# Reading a nanobody's interface with a Streptomyces acetyltransferase

## The starting interface

The target is an acetyltransferase from an unclassified Streptomyces, possibly just one domain of it, and the binder is a nanobody.

Target sequence: MTNLSSAPVGSALPRLSTVPYDHPDAHYLTRALHLAQVATYGFAEDPGETPAAQFDPPQGLFLIAHHNGGAVGCGGIRLLDAETAEIKRMYVKESARGNGLGRHILECLERHAAVNGAIRLVLETGFRNHDALALYQRCGYTPRSSYVPGRDPRVNRALTKRLGFPGRRVS

Starting nanobody: QVQLVESGGGLVQPGRSLRLSCAASGYISLKFITAWYRQAPGKQRELVASILTPNRIHYADSVKGRFTISRDNGKNTVYLQMNSLKPEDTAVYYCNVGINEYWGQGTQVTVSS

Modelled complex:
């Protein structure tokens, strides 16, 4: 029997809400992520081009954290095939960093994927996203080859994490 | 390099059937989650059906019981069988593979008397 809950973080962690990807707060946060990516790399894909249904349960999920009435963090997951799920749109506003919120969102997304049959997680990030890379490493992600055709391997960083067998997560 | 091609649309009367095809070329495998979306004039694009595995299929409520999504791995093609078509089904239909957000140009379906 395995308890997959991580070590506790302070009592100030914001509550997470499931929302549609086209919810106004999701748009606000994914816009902020987009602008940060453009500032860092000079380009970024428009998050509005992703169909919202990709993040609909049960094959997807999109989470938002609120603090003091404002949206401060988000992340999404979607199944790519019967065993593989992808983490996307991880973002935490600078004012909300440093208290484990990113890890908390990531762990909730991972639990959702495992319940829905995934045994493996994948994600992409950029080589200059040092804080994100450190977070993913601390959460057990390791490098892998790109899983999206046409990525520049000097810029793109693909990571992976193994989960248990589908449907075997227990308290 | 990656090309998703939708075909099979047309003009039909209400109550008739059409079968749409989505063929992939290049290095894209339709073994990843594949979906049909549609967009009517003046409306947002909406999910119609998706297939993760033959046993894990999703349909929009508006098409359940009338539309069937299926996959032919040998032809690297996903189909949408559309039966009992209604004027409300009029739209451009798009195929999507979720790993890289590629879209084809779509195929027009028009249902009118």

Numbering runs sequentially along each chain, not by an antibody scheme. Every structure and outcome here reflects a computer model's view of the interface, and none is a laboratory measurement.

In the starting design, CDR1 meets a target strand at L80 and a loop at P149. CDR2 covers target L79, D81 and A82 and reaches N116. CDR3 makes polar contacts with target T50, Q54, R78 and R89, while framework residues Y37, L47 and W103 rest against target P51 and A53.

Each candidate applies swaps to the incumbent, the best design so far, and is compared with it. Swaps always name binder residues.

## The CDR loops along the target's strand

Is the candidate with S50A and L52G better, worse or tied? In CDR2, S50 grazes target Q59, and L52 lies against target L79, D81 and A82. The prediction is worse, so the starting design stays. The model cannot place this candidate reliably. Glycine removes leucine's nonpolar bulk and loosens the backbone, which may matter more than losing serine's hydroxyl.

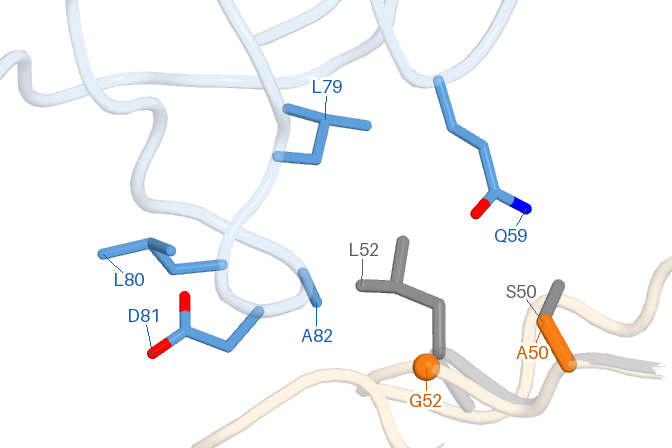
S50A and L52G are laid onto the earlier pose near target Q59 and L79 to A82, with old side chains gray, new ones orange and target residues blue. Only one of the repeated predictions is pictured each time, with dashes for its possible hydrogen bonds; some don't hold up in repeat predictions, and the text doesn't count them.

Would I33L with N96Y disrupt binding? I33, in CDR1, touches target L80 and pairs with it backbone to backbone, while N96, in CDR3, hydrogen-bonds to target Q54. Yes, binding is predicted to suffer. No dependable pose emerges. Tyrosine may be too large for the small amide's place, though leucine's different branching could also contribute.

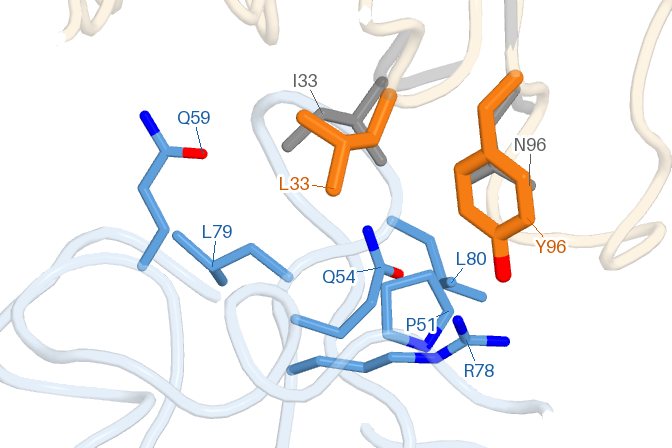
I33L and N96Y appear with target P51, Q54, Q59 and R78 to L80.

Does L52G with N96K impair binding? These replace the leucine over target L79, D81 and A82 and the asparagine bonded to target Q54. Yes, predicted binding is impaired, and the placement is uncertain. Both L52G candidates fall behind, hinting that this position needs a side chain, but lysine's added charge and length are another possible cause.

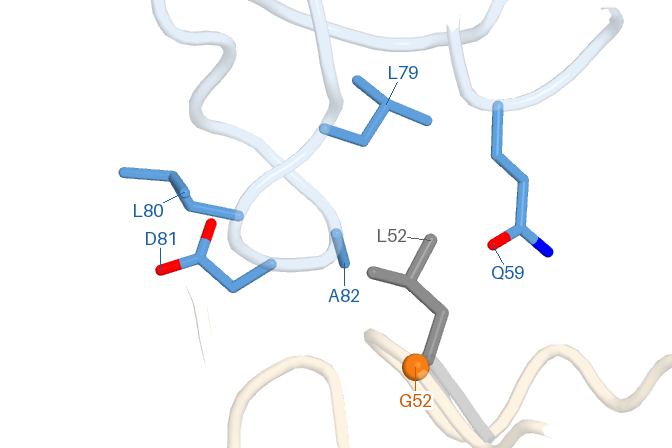
L52G is laid onto the earlier pose beside target Q59 and L79 to A82.

Are T53P and G98N together harmful or helpful? T53, in CDR2, touches target A82, and the backbone of G98, in CDR3, hydrogen-bonds to target R78. The model finds them harmful and settles on no clear pose. Proline restricts the backbone and could reshape CDR2, although this pair cannot isolate that effect.

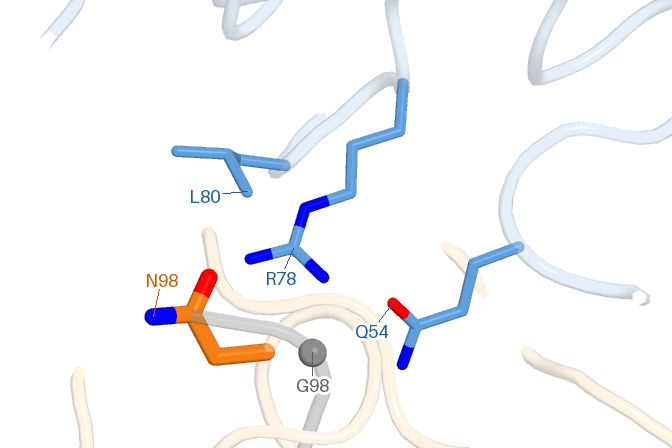
G98N is laid onto the earlier pose near target Q54, R78 and L80.

## The charged patch and its surroundings

Does G98W with E101D come out better, worse or tied? G98 supplies the backbone bond to target R78. E101, also in CDR3, forms salt bridges with target R78 and R89 and touches and hydrogen-bonds to T50, but sits near the target's like-charged E45. Worse, by prediction, with no trustworthy pose. Aspartate keeps the charge, so crowding by tryptophan seems the likelier problem.

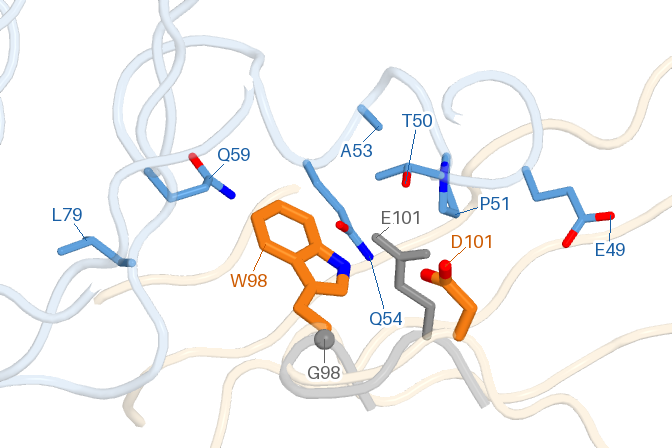
G98W and E101D are shown with target E49 to P51, A53, Q54, Q59 and L79.

Would I33N with E101S disrupt binding? I33 rests against target L80, and E101 pairs with target R78 and R89. Yes, disruption is predicted, and the arrangement is unresolved. Asparagine is a poor partner for leucine, and serine cannot form salt bridges, so either swap could be responsible.

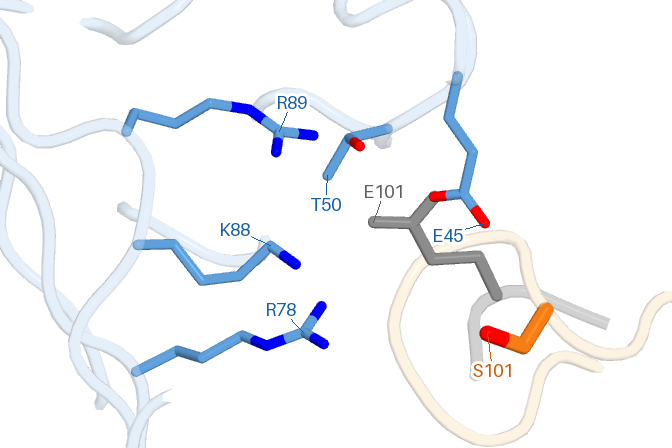
E101S is laid onto the earlier pose among target E45, T50, R78, K88 and R89.

Does R56S with G98L impair binding? R56, in CDR2, hydrogen-bonds to the backbone of target N116, and G98 bonds to target R78. Yes, modelled binding is impaired. No firm pose is found. Serine is probably too short to reach N116, and leucine may fit poorly beside the target's polar Q54 and R78.

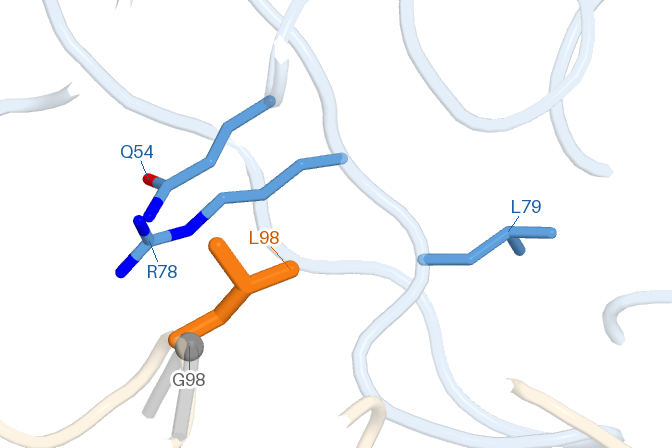
G98L is drawn with target Q54, R78 and L79.

Is L52Y with R56M harmful or helpful? L52 covers target L79, D81 and A82, and R56 reaches the backbone of target N116. Harmful, the model predicts, again leaving the placement in doubt. Methionine cannot donate arginine's side-chain hydrogen bond, and tyrosine may not fit leucine's space.

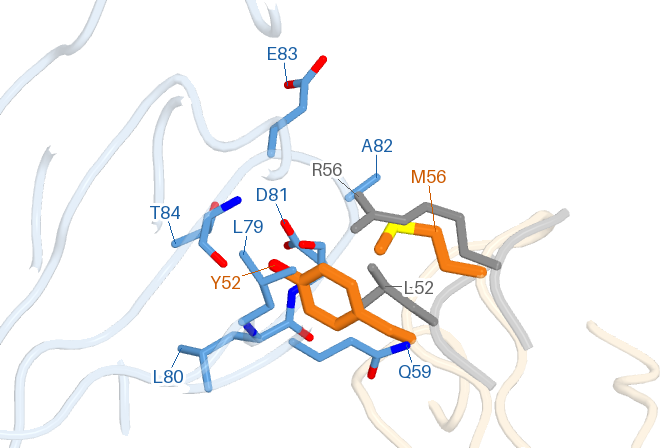
L52Y and R56M are laid onto the earlier pose near target Q59 and L79 to T84.

Is L52I with E101D better, worse or tied? L52 lies along the target's strand at L79 and D81, while E101 engages target T50, R78 and R89. The prediction is roughly a tie, so the incumbent stays. The pose changes, however: I52 now meets target V148, and D101 has no consistent partner. The tie therefore says little about how either swap suits the original site.

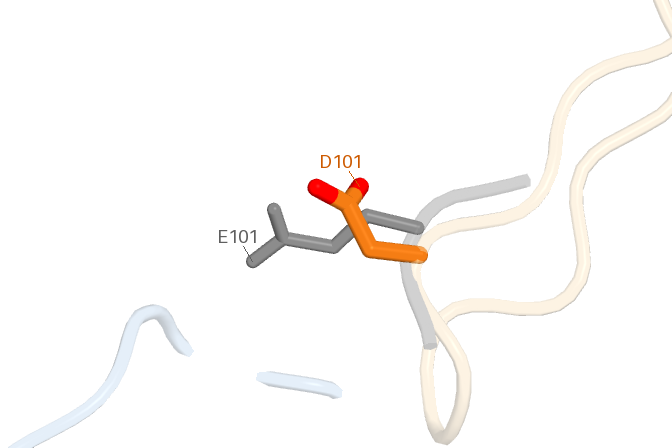
E101D is shown with the old binder laid onto the new pose, with no target residue close enough to draw.

Would N100G with E101D disrupt binding? N100, in CDR3, only brushes target V148, and E101 holds the salt bridges to target R78 and R89. No, predicted binding improves, and this candidate becomes the incumbent.

D101 keeps the contacts with target T50 and R78 and pairs with K88 in place of R89, still close to E45. G100 lightly touches target R78, V148 and R151. Binder Y102 gains contact with target V148 and a hydrogen bond to the backbone of P149, and binder F32 gains target D81. Glycine's flexibility and the shorter acid may together let CDR3 settle more closely.

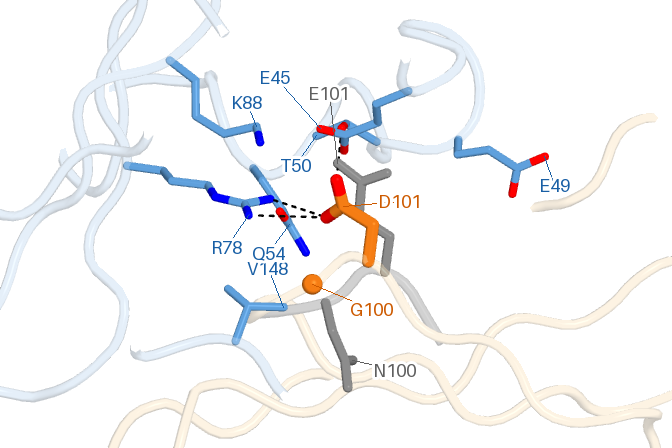
N100G and E101D are shown with target E45, T50, Q54, R78, K88 and V148.

## CDR3 and the neighboring loops

Does G100I with Y102H impair binding? G100 skims target R78, V148 and R151, while Y102 touches target V148 and bonds to the backbone of P149. Yes, predicted binding is greatly impaired, with no reliable pose. Isoleucine may stiffen or crowd the loop, and histidine lacks the reach of tyrosine's hydroxyl.

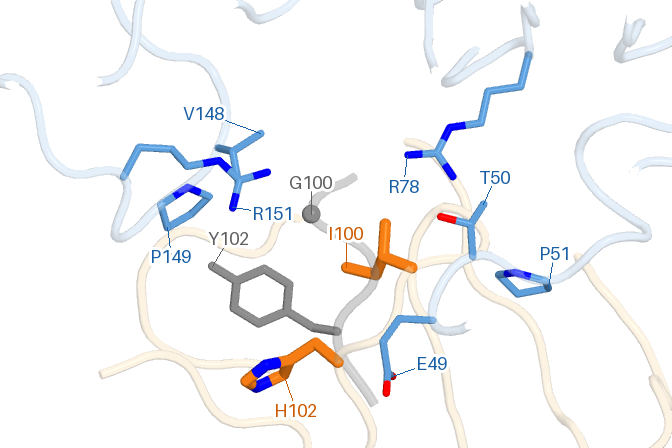
G100I and Y102H are laid onto the earlier pose near target R78, V148, P149 and R151.

Is I33V with G98N harmful or helpful? I33 has side-chain and backbone contact with target L80, and G98 has its backbone bond to target R78. Helpful by a large predicted margin, making this the new incumbent.

V33 preserves both kinds of contact with L80. N98 keeps the R78 bond, adds one to the backbone of target L79 and touches L80, although binder T53 draws away from target A82. A compact amide plausibly suits the strand's exposed backbone. G98N fared worse alongside T53P, so its value may depend on its partners, and valine may share the credit here.

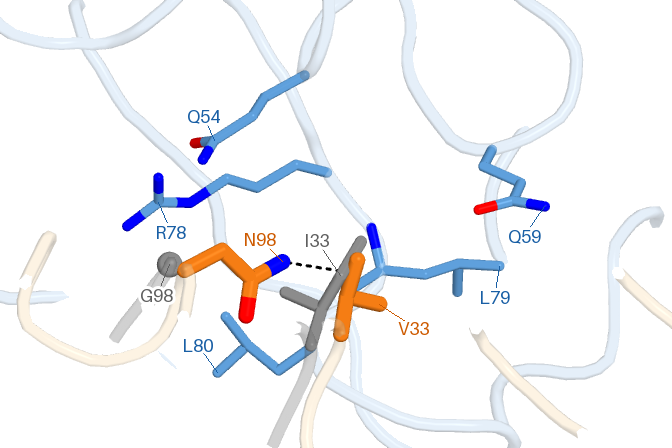
I33V and G98N appear with target Q54, Q59 and R78 to L80.

Is V33I with N98H better, worse or tied? V33 pairs with target L80, and N98 bonds to target R78 and L79 while touching L80. Far worse, in the prediction. Yet those hydrogen bonds survive, and I33 adds contact with target L79. H98 leans against target Q54 and R78 instead of L80, and binder D101 loses its bond to target T50. The larger side chains may nudge CDR3 out of place, but the contacts do not fully explain so large a drop.

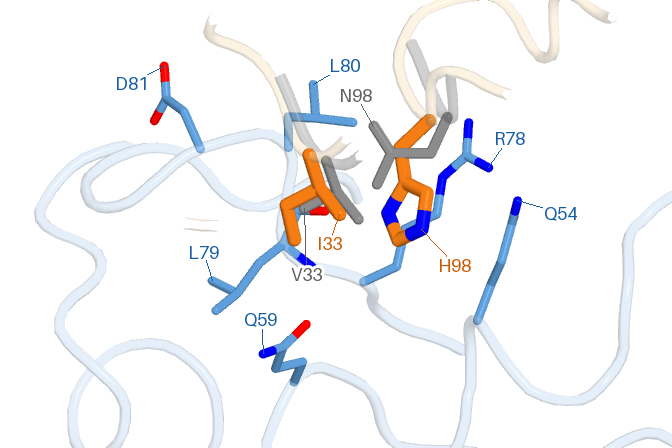
V33I and N98H are shown with target Q54, Q59 and R78 to D81.

Would I99W with G100E disrupt binding? I99, in CDR3, lies against target L80 and Y147, and G100 just reaches target R78 and V148. Yes, severe disruption is predicted, and the model cannot seat the binder with any certainty. Both swaps add bulk to a stretch of loop that may have little room.

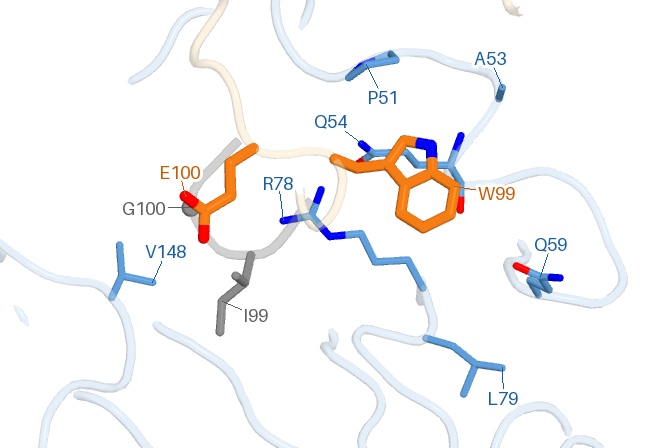
I99W and G100E are laid onto the earlier pose near target Q54, R78, L79 and V148.

Does I99M with D101Q impair binding? I99 contacts target L80 and Y147, while D101 bonds to target T50 and forms a salt bridge with R78, near E45. Yes, modelled binding is badly impaired, and no convincing pose remains. Glutamine removes the repulsion from E45 but also the salt bridge, which may be a poor trade. Flexible methionine could also fit less snugly than isoleucine.

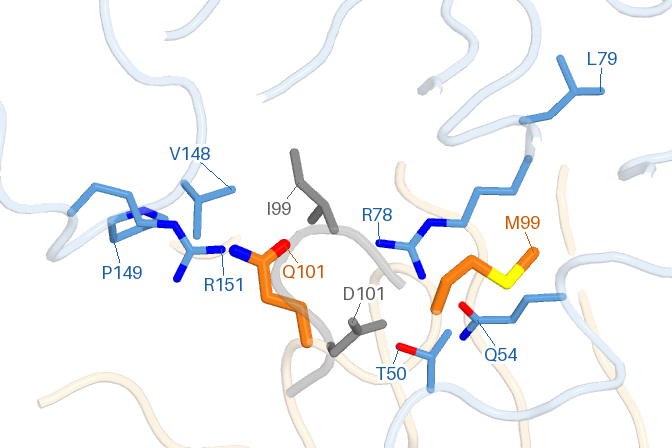
I99M and D101Q are laid onto the earlier pose near target T50, Q54, R78 and V148.

## CDR1 and the edges of the site

Is F32I with T53R harmful or helpful? F32, in CDR1, covers target L80 and D81, and T53 now only grazes target A82. Very harmful, by prediction. I32 makes only faint contact with L80 and D81, and R53 still just grazes A82. Binder N98 gains a bond to target Q54, but the binder's L52, R56 and I99 lose target Q59, N116 and L80, respectively. Losing the broad aromatic ring may shift the whole interface, though arginine could contribute.

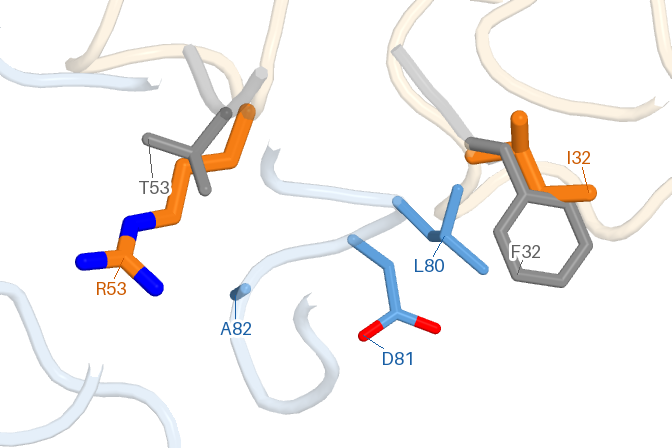
F32I and T53R are drawn beside target L80, D81 and A82.

Is I28L with V33Y better, worse or tied? Both sit in CDR1, where I28 touches target P149 and V33 rests against target L80 and pairs with its backbone. The prediction is better, and the candidate becomes the incumbent.

L28 has no stable target contact, and Y33 keeps only the backbone pairing with L80. Binder T53 regains target A82, and N98 now also rests against target R78. The swapped residues' own contacts do not explain the gain, which may come from a small repositioning of the loops.

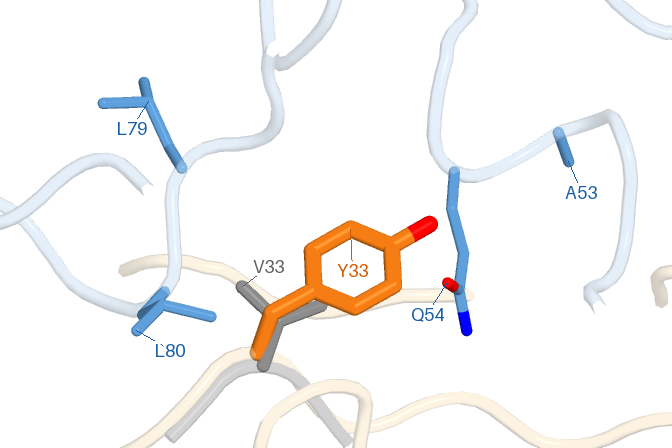
V33Y is shown with target A53, Q54, L79 and L80.

## The resulting interface

That last candidate is the best overall. It carries I28L, I33Y, G98N, N100G and E101D relative to the start, is predicted to be far better, and has a confidently modelled interface.

Final nanobody: QVQLVESGGGLVQPGRSLRLSCAASGYLSLKFYTAWYRQAPGKQRELVASILTPNRIHYADSVKGRFTISRDNGKNTVYLQMNSLKPEDTAVYYCNVNIGDYWGQGTQVTVSS

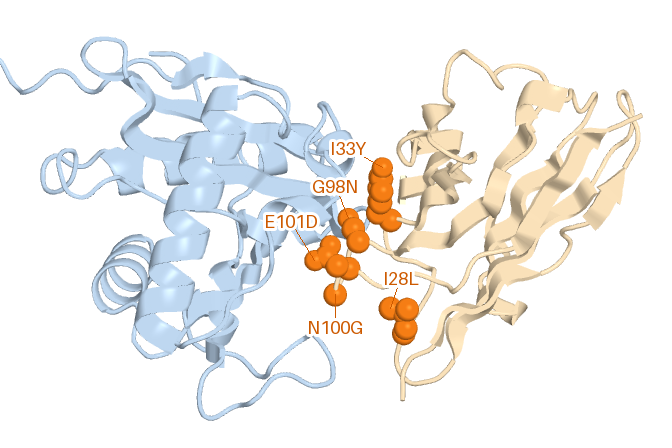
The final complex shows the target in pale blue, the binder in pale orange and side chains that differ from the start as orange spheres.

## What this target wants from a binder

Every candidate changes two positions, so preferences at single positions are inferences. The predictions favor a binder organized around the target's strand from R78 to D81. Binder position 33 pairs with the backbone of L80, a bond that isoleucine, valine and tyrosine all support. A compact amide at 98 bonds to R78 and L79. Aromatic F32 and aliphatic L52 and I99 cover the strand, with I99 also reaching target Y147.

Around this core, the predictions favor an acid at 101 facing target R78, even with E45 nearby, and flexible glycine at 100. Binder N96 and R56 provide hydrogen bonds to target Q54 and N116. In the framework, Y37 and W103 rest against target P51, and V2 against P149.

The changes to avoid, judging by the pairs that are predicted to do worse, are large side chains at 96, 98 and 100, tryptophan or methionine at 99, and a neutral residue at 101. The same caution applies to glycine or tyrosine at 52, proline or arginine at 53, and losing the side chains of F32, R56 or Y102.